Side-chain changes in a nanobody designed against acyl carrier protein

The nanobody covered a mostly helical surface near the C-terminal end of its target, acyl carrier protein, where several alanines and a phenylalanine lay beside a group of acidic side chains. All structures and binding effects described here were predicted by computation, and none was measured.

Target sequence: MAPISQMRASVTASVTASVTTSAPESVLDALSELLIERLEIPSDEVRASAPMRDLLTDSLMIVEMAVAVHDTLGITVGEEELRDATLAEFAAFVAARRTDG

Starting nanobody: ELQLVESGGGLVQAGGSLTVSCAASGFTISDYFMGWSRQAPGKERELVAGIFTSGGLGYADTVKGRFTISRDNAKNTLYLQMNSLKPEDTAMYYCARADWDNLSGGEYRGEWGQGTQVTVSG

Predicted complex (target, then binder):
Amino acid sequence: MAPISQMRASVTASVTASVTTSAPESVLDALSELLIERLEIPSDEVRASAPMRDLLTDSLMIVEMAVAVHDTLGITVGEEELRDATLAEFAAFVAARRTDG
Amino acid sequence: ELQLVESGGGLVQAGGSLTVSCAASGFTISDYFMGWSRQAPGKERELVAGIFTSGGLGYADTVKGRFTISRDNAKNTLYLQMNSLKPEDTAMYYCARADWDNLSGGEYRGEWGQGTQVTVSG
Repeated sequence: MAPISQMRASVTASVTASVTTSAPESVLDALSELLIERLEIPSDEVRASAPMRDLLTDSLMIVEMAVAVHDTLGITVGEEELRDATLAEFAAFVAARRTDG
Repeated sequence: ELQLVESGGGLVQAGGSLTVSCAASGFTISDYFMGWSRQAPGKERELVAGIFTSGGLGYADTVKGRFTISRDNAKNTLYLQMNSLKPEDTAMYYCARADWDNLSGGEYRGEWGQGTQVTVSG
């Protein structure tokens, strides 16, 4: 596809590449991958500025995302964090908690 | 110029309460994700509370129900009310502003103040 290369890396994605075997390099990338792969949200809707409530449109999706975050990143989050933040804000919240332990 | 100045720390007995404050200048706090992090001796820094641009709140499990983050936009000041304090809450507490550009690198980064020490004797 878009030549291989497509890491979900960034706005400059055309560059390196499109590689498929690496683990996600960032918390934002890990969260985006959970949204796309486990919750089947279209990748074009998963943007850093997107409000999480627009991505997780019902309570089952919120629960599923909370479980996925816990299973994958080891962080317990509540509905308020998953509803009231943008993806970027939620990623920052999770990232700060992961690096602290 | 951007500054974050924490204050209000001190020595308090276990079970007590304390409020720490962060006076911000050079930017408007309601435009950013703002948070409180803490670092205990020998431990990594940990985000304990945040307030999103929407006004929504997030807390670490270790403080949920005991700590309350709030802001006073007229004073451009962020607060952390800490109740039912435990010796484990002893740490340097830092006010933080999230930097949007840091999210693309995958690690939380932000602007930090100098910190204010909270010591809970038990």

Residues were numbered sequentially along each chain, without an antibody numbering scheme. The starting design met the target through its three binding loops (CDR1, CDR2 and CDR3) and part of its framework. Each mutant was made from and compared with the baseline, meaning the best nanobody up to that point.

With tyrosine in place of Leu57, in CDR2, the mutant came out behind the starting design in the prediction. The leucine had only grazed target Glu80 and Glu81. The mutant could not be placed reliably on the target, and such light contacts did not explain the loss.

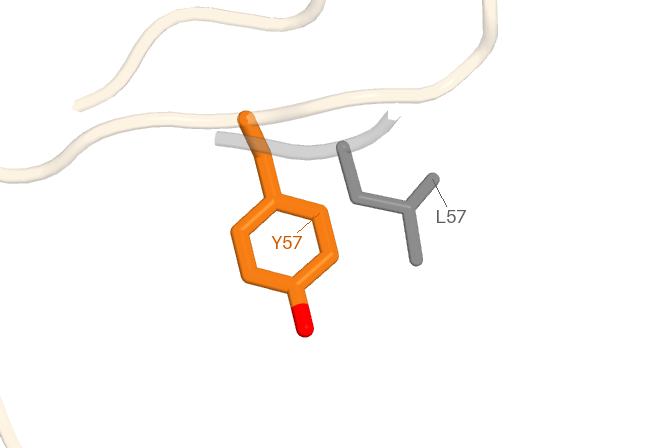
Tyrosine in place of Leu57, with the old side chain gray and the new one orange; target residues, blue in close-ups, were too distant to draw here. These views use one predicted model apiece and draw its polar contacts as dashes; a bond that most other predictions lack is treated as absent in the text.

Leucine in place of Gly58 made the nanobody far less likely to bind, by the model. This CDR2 glycine had lain just within reach of target Glu81 and Phe93, and no dependable complex emerged without it. A side chain here may have crowded the target or restricted a backbone shape that glycine allowed.

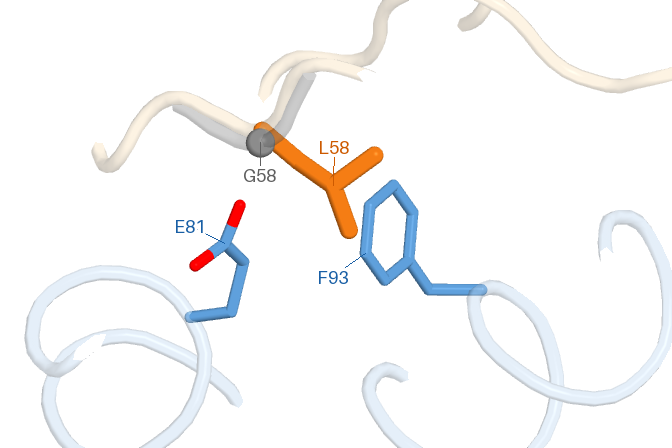
Leucine in place of Gly58, overlaid on the baseline pose beside target Glu81 and Phe93.

A double mutant, with tyrosine in place of Phe33 and glycine in place of Ser54, came out far behind in the prediction. In CDR1, Phe33 had rested against target Ala92 and Phe93, while Ser54 in CDR2 had hydrogen-bonded to the backbone of target Asp84. The mutant's placement was uncertain. Either adding a hydroxyl at a nonpolar contact or removing one from a hydrogen bond could have been responsible.

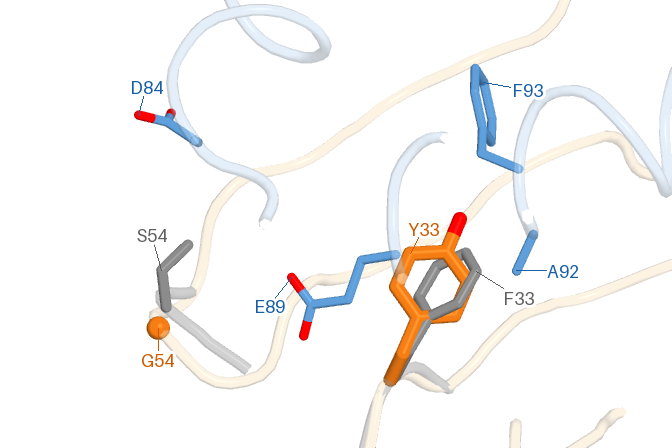
Tyrosine in place of Phe33 and glycine in place of Ser54, overlaid on the baseline pose with target Asp84, Glu89, Ala92 and Phe93.

Leucine in place of Phe33, together with histidine in place of Trp100, left the nanobody less likely to bind, by the model. Trp100, in CDR3, had lain against target Ala88 and Glu89. Both changes shrank side chains that touched the target, and no clear binding position was found, but their effects could not be separated.

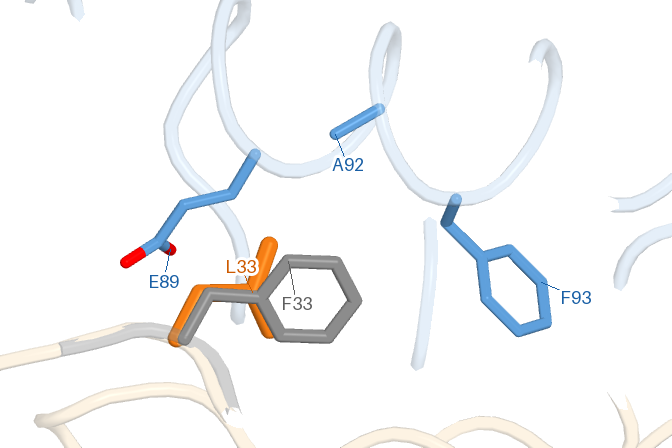
Leucine in place of Phe33, overlaid on the baseline pose with target Glu89, Ala92 and Phe93.

Valine in place of Gly58 came out behind in the prediction. As with leucine, the complex could not be modelled with confidence, although the loss was smaller. Even a short branched side chain seemed to fit poorly beside target Glu81 and Phe93.

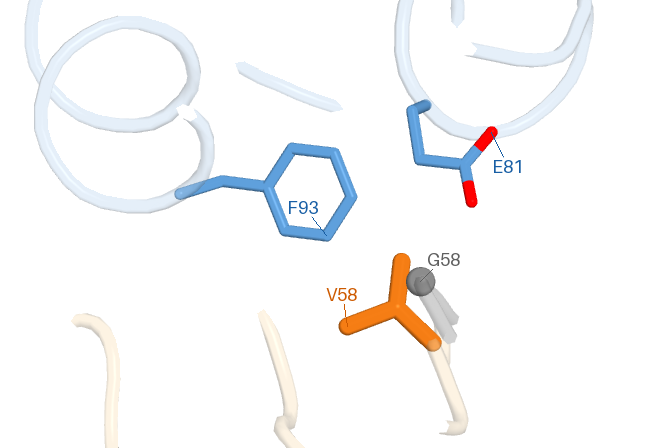
Valine in place of Gly58, near target Glu81 and Phe93.

The mutant with glycine in place of Leu103 was less likely to bind, by the model. This CDR3 leucine had made no consistent contact with the target, and the mutant had no reliable placement, so the contacts offered no explanation. Glycine may have made the loop too flexible.

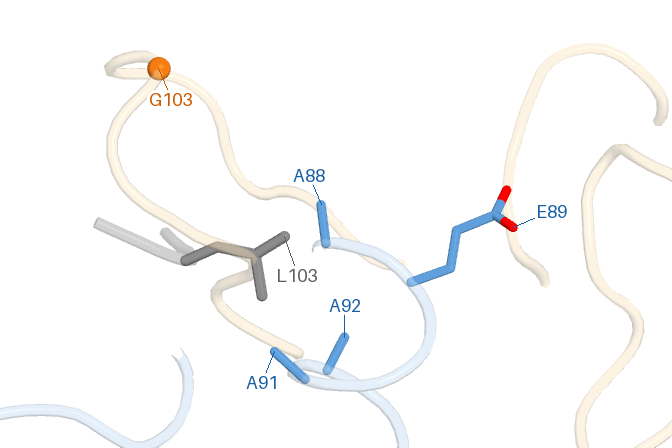
Glycine in place of Leu103, overlaid on the baseline pose with target Ala88, Glu89, Ala91 and Ala92.

Valine in place of Tyr59, in CDR2, fell behind in the prediction. Tyr59 had formed a backbone hydrogen bond to target Glu81, whereas the mutant's position on the target was unresolved. Because valine has the same backbone groups, the loss suggested an indirect role for the tyrosine ring, perhaps in holding this segment in position.

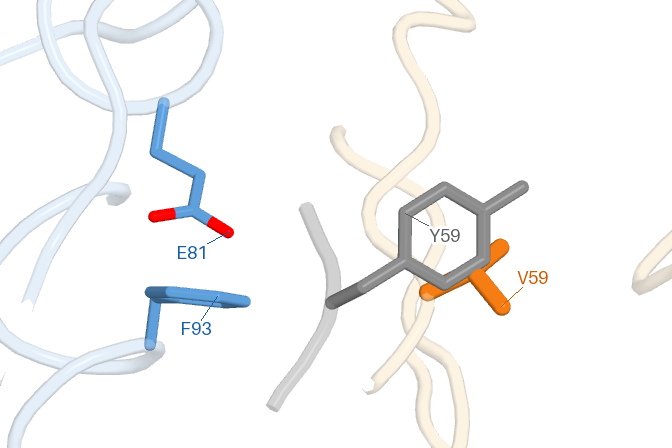
Valine in place of Tyr59, near target Glu81 and Phe93.

With tyrosine in place of Phe52, the nanobody was far less likely to bind, by the model. This CDR2 phenylalanine had nestled among target Asp84, Ala85, Glu89 and Phe93, and the mutant gave no trustworthy complex. Tyrosine adds only a hydroxyl, so the site probably lacked either room for that group or a well-placed partner to offset its burial.

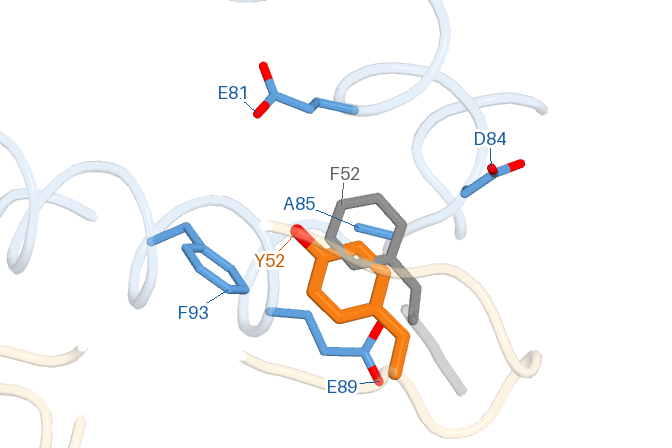
Tyrosine in place of Phe52, among target Glu81, Asp84, Ala85, Glu89 and Phe93.

Leucine in place of Phe52 came out behind in the prediction, again without a well-defined complex. Leucine kept the position nonpolar but presumably could not cover the same target surface as a flat ring. It cost less than tyrosine, suggesting that the site tolerated lost bulk better than an added hydroxyl.

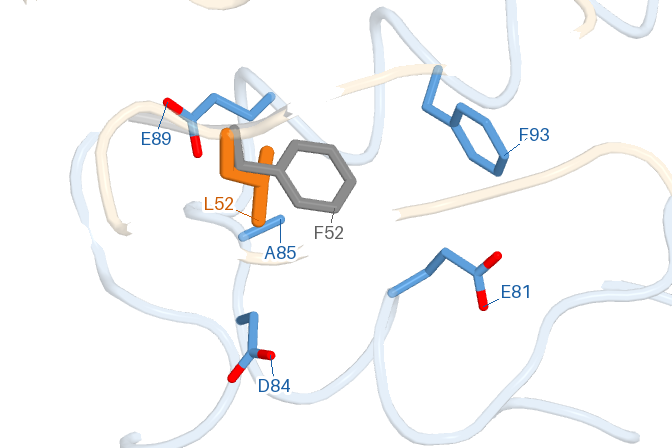
Leucine in place of Phe52, overlaid on the baseline pose with target Glu81, Asp84, Ala85, Glu89 and Phe93.

Methionine in place of Trp100 came out ahead in the prediction, and this mutant replaced the starting design as the baseline. Methionine kept the tryptophan's contacts with target Ala88 and Glu89 and also reached Ala92. A flexible nonpolar chain may have followed this alanine-rich helix more closely than a large, rigid ring system could.

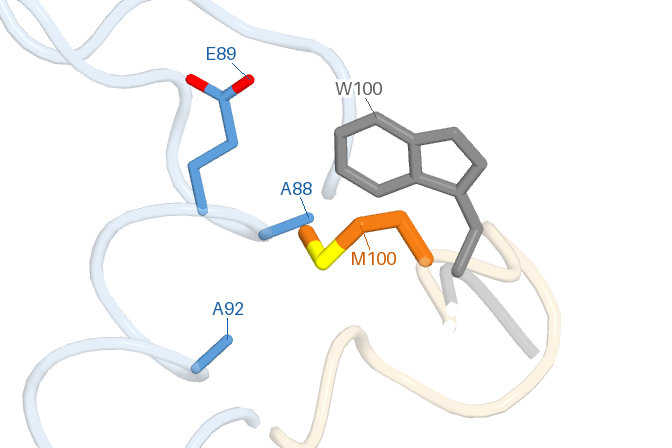
Methionine in place of Trp100, beside target Ala88, Glu89 and Ala92.

Aspartate in place of Asn102, in CDR3, came out about level in the prediction and was not kept. The nanobody shifted on the target, but neither residue made a lasting contact, which was consistent with the new charge staying outside the interface.

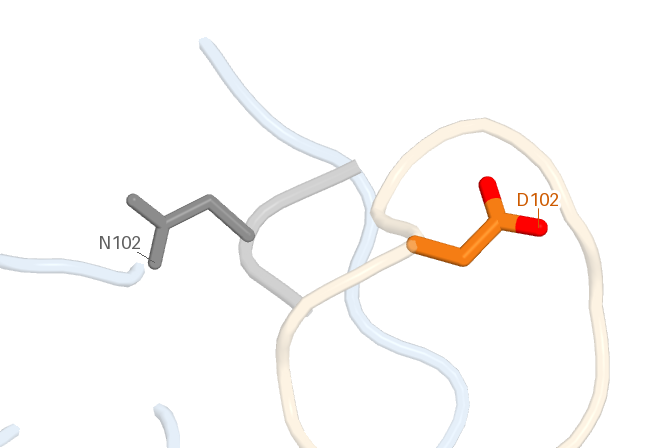
Aspartate in place of Asn102, with the baseline overlaid on the mutant's pose and no target residue near enough to draw.

Asparagine in place of Tyr108 made binding less likely, by the model. In the baseline this CDR3 tyrosine had leaned on target Ala96. Asparagine held no steady contact, and the nanobody moved, probably because a short polar side chain could not replace the ring's reach and packing surface.

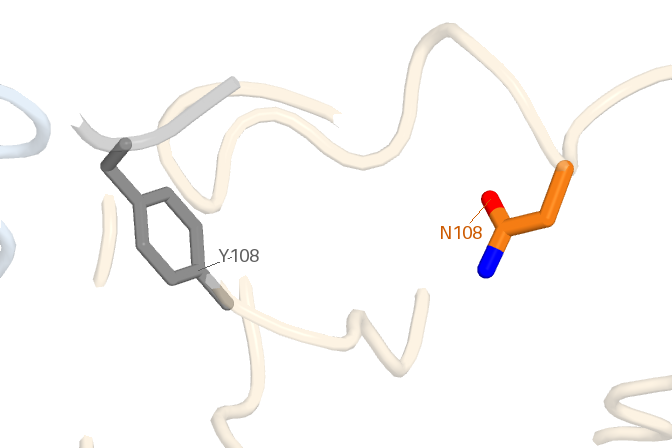
Asparagine in place of Tyr108, with the baseline overlaid on the mutant's pose and no target residue near enough to draw.

With alanine in place of Gly106, the mutant was about as likely to bind as the baseline, by the model. The CDR3 glycine had made no regular contact, while alanine, in a shifted complex, brushed target Met7, Glu25, Ser26, Val27 and Ala95. Elsewhere, nanobody Asp61 gained a salt bridge to target Arg97, and nanobody Leu103 settled against target Ala88. These extra contacts brought no clear advantage, and the change was not kept.

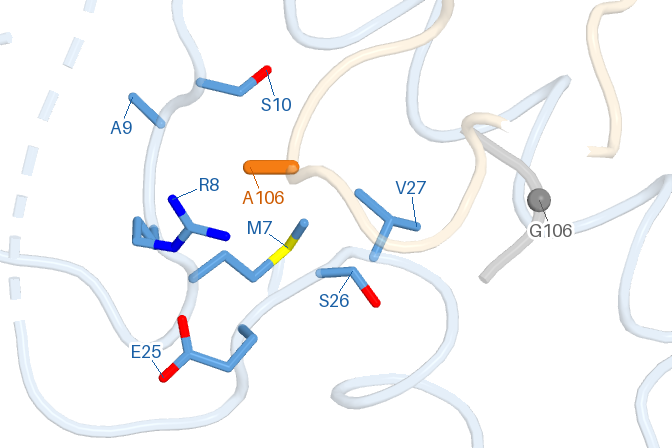
Alanine in place of Gly106, with the baseline overlaid on the mutant's pose, near target Met7 to Ser10 and Glu25 to Val27.

Phenylalanine in place of Arg109 made the nanobody more likely to bind, by the model, and joined Met100 in the baseline. The CDR3 arginine had not engaged the target consistently, whereas the new ring lay over target Ala92 and Ala96. The nanobody shifted, and its Tyr108 lost contact with target Ala96. The two alanines, about a helical turn apart, apparently offered a low nonpolar platform better suited to a ring than to a charged group.

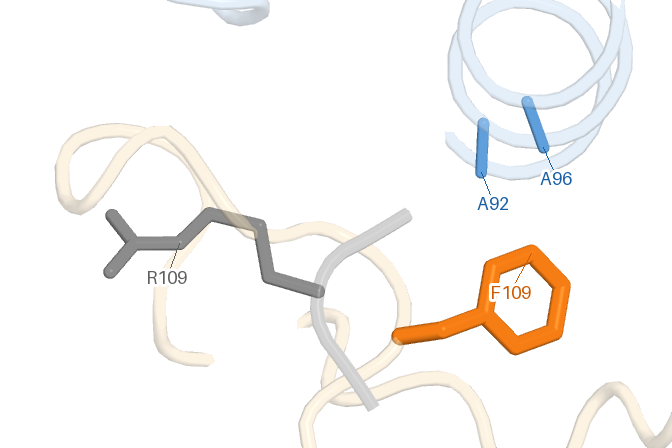
Phenylalanine in place of Arg109, with the baseline overlaid on the mutant's pose, beside target Ala92 and Ala96.

Histidine in place of Phe109 came out far behind in the prediction. The contacts with target Ala92 and Ala96 disappeared, the nanobody moved, and its framework residue Asp61 parted from target Thr76. Histidine is aromatic but smaller and more polar, so the alanine patch appeared to need a hydrophobic partner rather than just any ring.

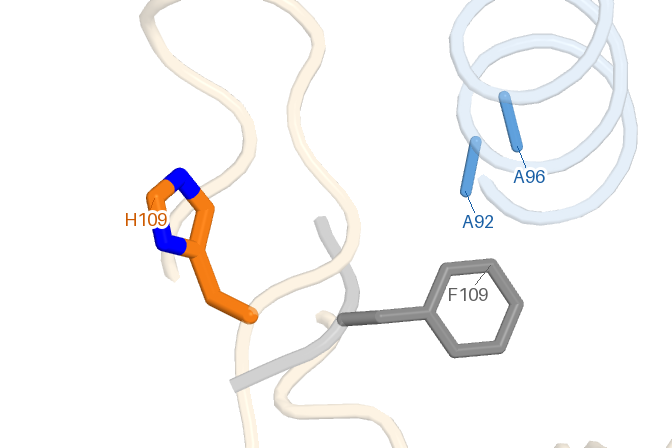
Histidine in place of Phe109, with target Ala92 and Ala96.

The mutant carrying tryptophan in place of Tyr108 was less likely to bind, by the model. In this baseline the tyrosine sat against target Pro24, Ala91, Ala92 and Ala95. Tryptophan kept most of that footing but exchanged Ala95 for Leu28. The larger ring may have fitted less well, although the exchange alone did not explain the loss.

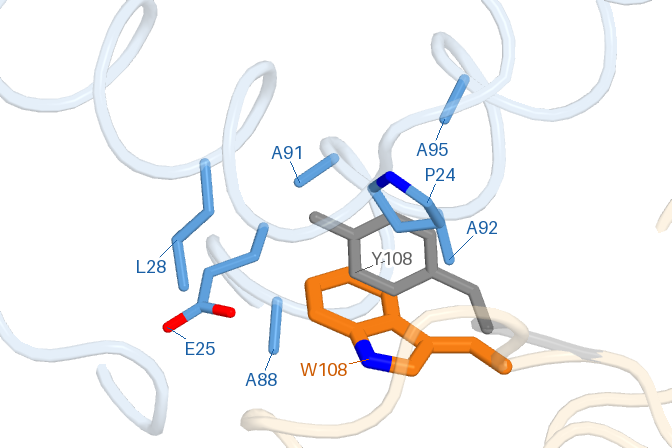
Tryptophan in place of Tyr108, among target residues including Pro24, Leu28, Ala91, Ala92 and Ala95.

Leucine in place of Met100, combined with arginine in place of Gly106, came out ahead in the prediction, and both changes entered the baseline. Leucine lay against target Ala88 and Glu89, as methionine had in the preceding baseline. Gly106 had only skimmed target Glu25, while the arginine stood near target Arg98, a pairing of like charges that would normally be unfavorable. Elsewhere, nanobody Ala60 gained contact with target Arg97, and nanobody Tyr108 formed a hydrogen bond to the backbone of target Val27. Those gains may have outweighed any repulsion, but neither change could be credited alone.

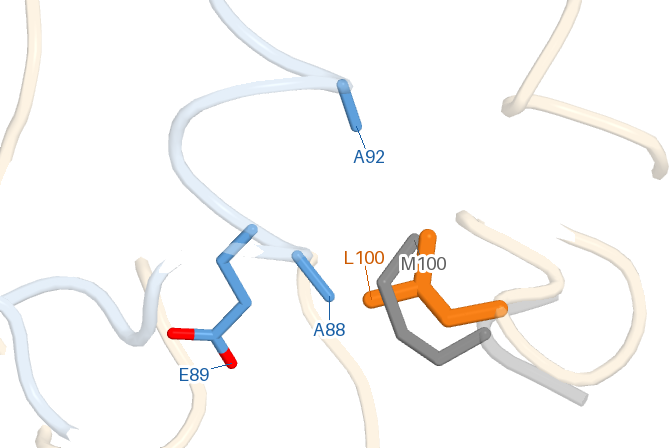
Leucine in place of Met100, beside target Ala88, Glu89 and Ala92.

Isoleucine in place of Gly58 left the nanobody far less likely to bind, by the model. Isoleucine pressed against target Glu81 and Phe93, which glycine had scarcely touched. However, nanobody Leu47 lost both its packing with target Phe93 and its backbone hydrogen bond to target Ala96, and nanobody Phe52 lost contact with target Glu81. The added bulk seemed to wedge the surfaces apart, a reading that also fitted the large loss with leucine and the lesser one with the smaller valine.

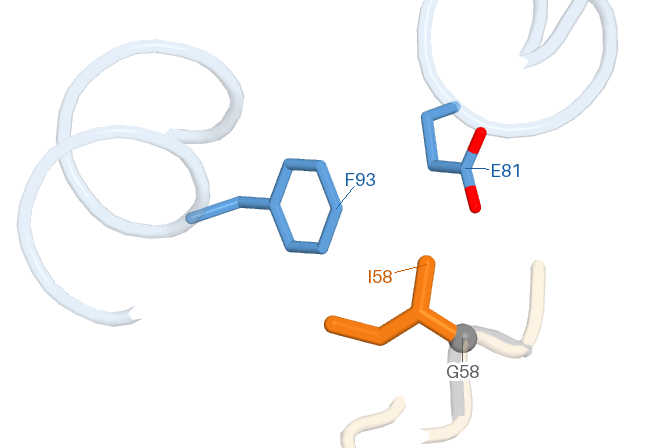
Isoleucine in place of Gly58, with the baseline overlaid on the mutant's pose, beside target Glu81 and Phe93.

The best design overall carried leucine in place of Trp100, arginine in place of Gly106 and phenylalanine in place of Arg109, all in CDR3. It came out far ahead of the starting design in the prediction, and its interface was modelled with confidence.

Final nanobody: ELQLVESGGGLVQAGGSLTVSCAASGFTISDYFMGWSRQAPGKERELVAGIFTSGGLGYADTVKGRFTISRDNAKNTLYLQMNSLKPEDTAMYYCARADLDNLSGREYFGEWGQGTQVTVSG

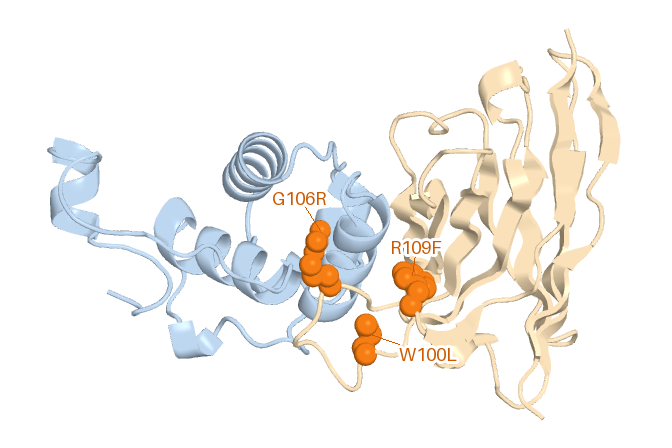
The whole final complex, with the target pale blue, the nanobody pale orange and the side chains that differed from the start as orange spheres.

Taken together, the predictions favored a binder that covered the target's alanine-rich helix with well-fitted hydrophobic side chains. In CDR3, this meant leucine or methionine at position 100 against target Ala88 and Glu89, and phenylalanine at 109 over target Ala92 and Ala96. Tyrosine was preferred at 108, where it combined packing with hydrogen bonds to the backbone of target Val27 and Leu28. In CDR2, the predictions favored phenylalanine at 52, glycine at 58 and tyrosine at 59. Nanobody Phe33 and Leu47 covered target Phe93, while nanobody Thr53, Ser54 and Lys64 made polar links to target Glu89, Asp84 and Glu81, respectively, although none of these nanobody positions was varied alone.

The predictions disfavored every side chain tried at nanobody position 58, an added hydroxyl or a lost ring at 52, polar or charged residues at 109, and both a smaller and a larger replacement at 108. They also favored keeping nanobody Leu57 and Leu103, despite how little those residues touched the target at the start.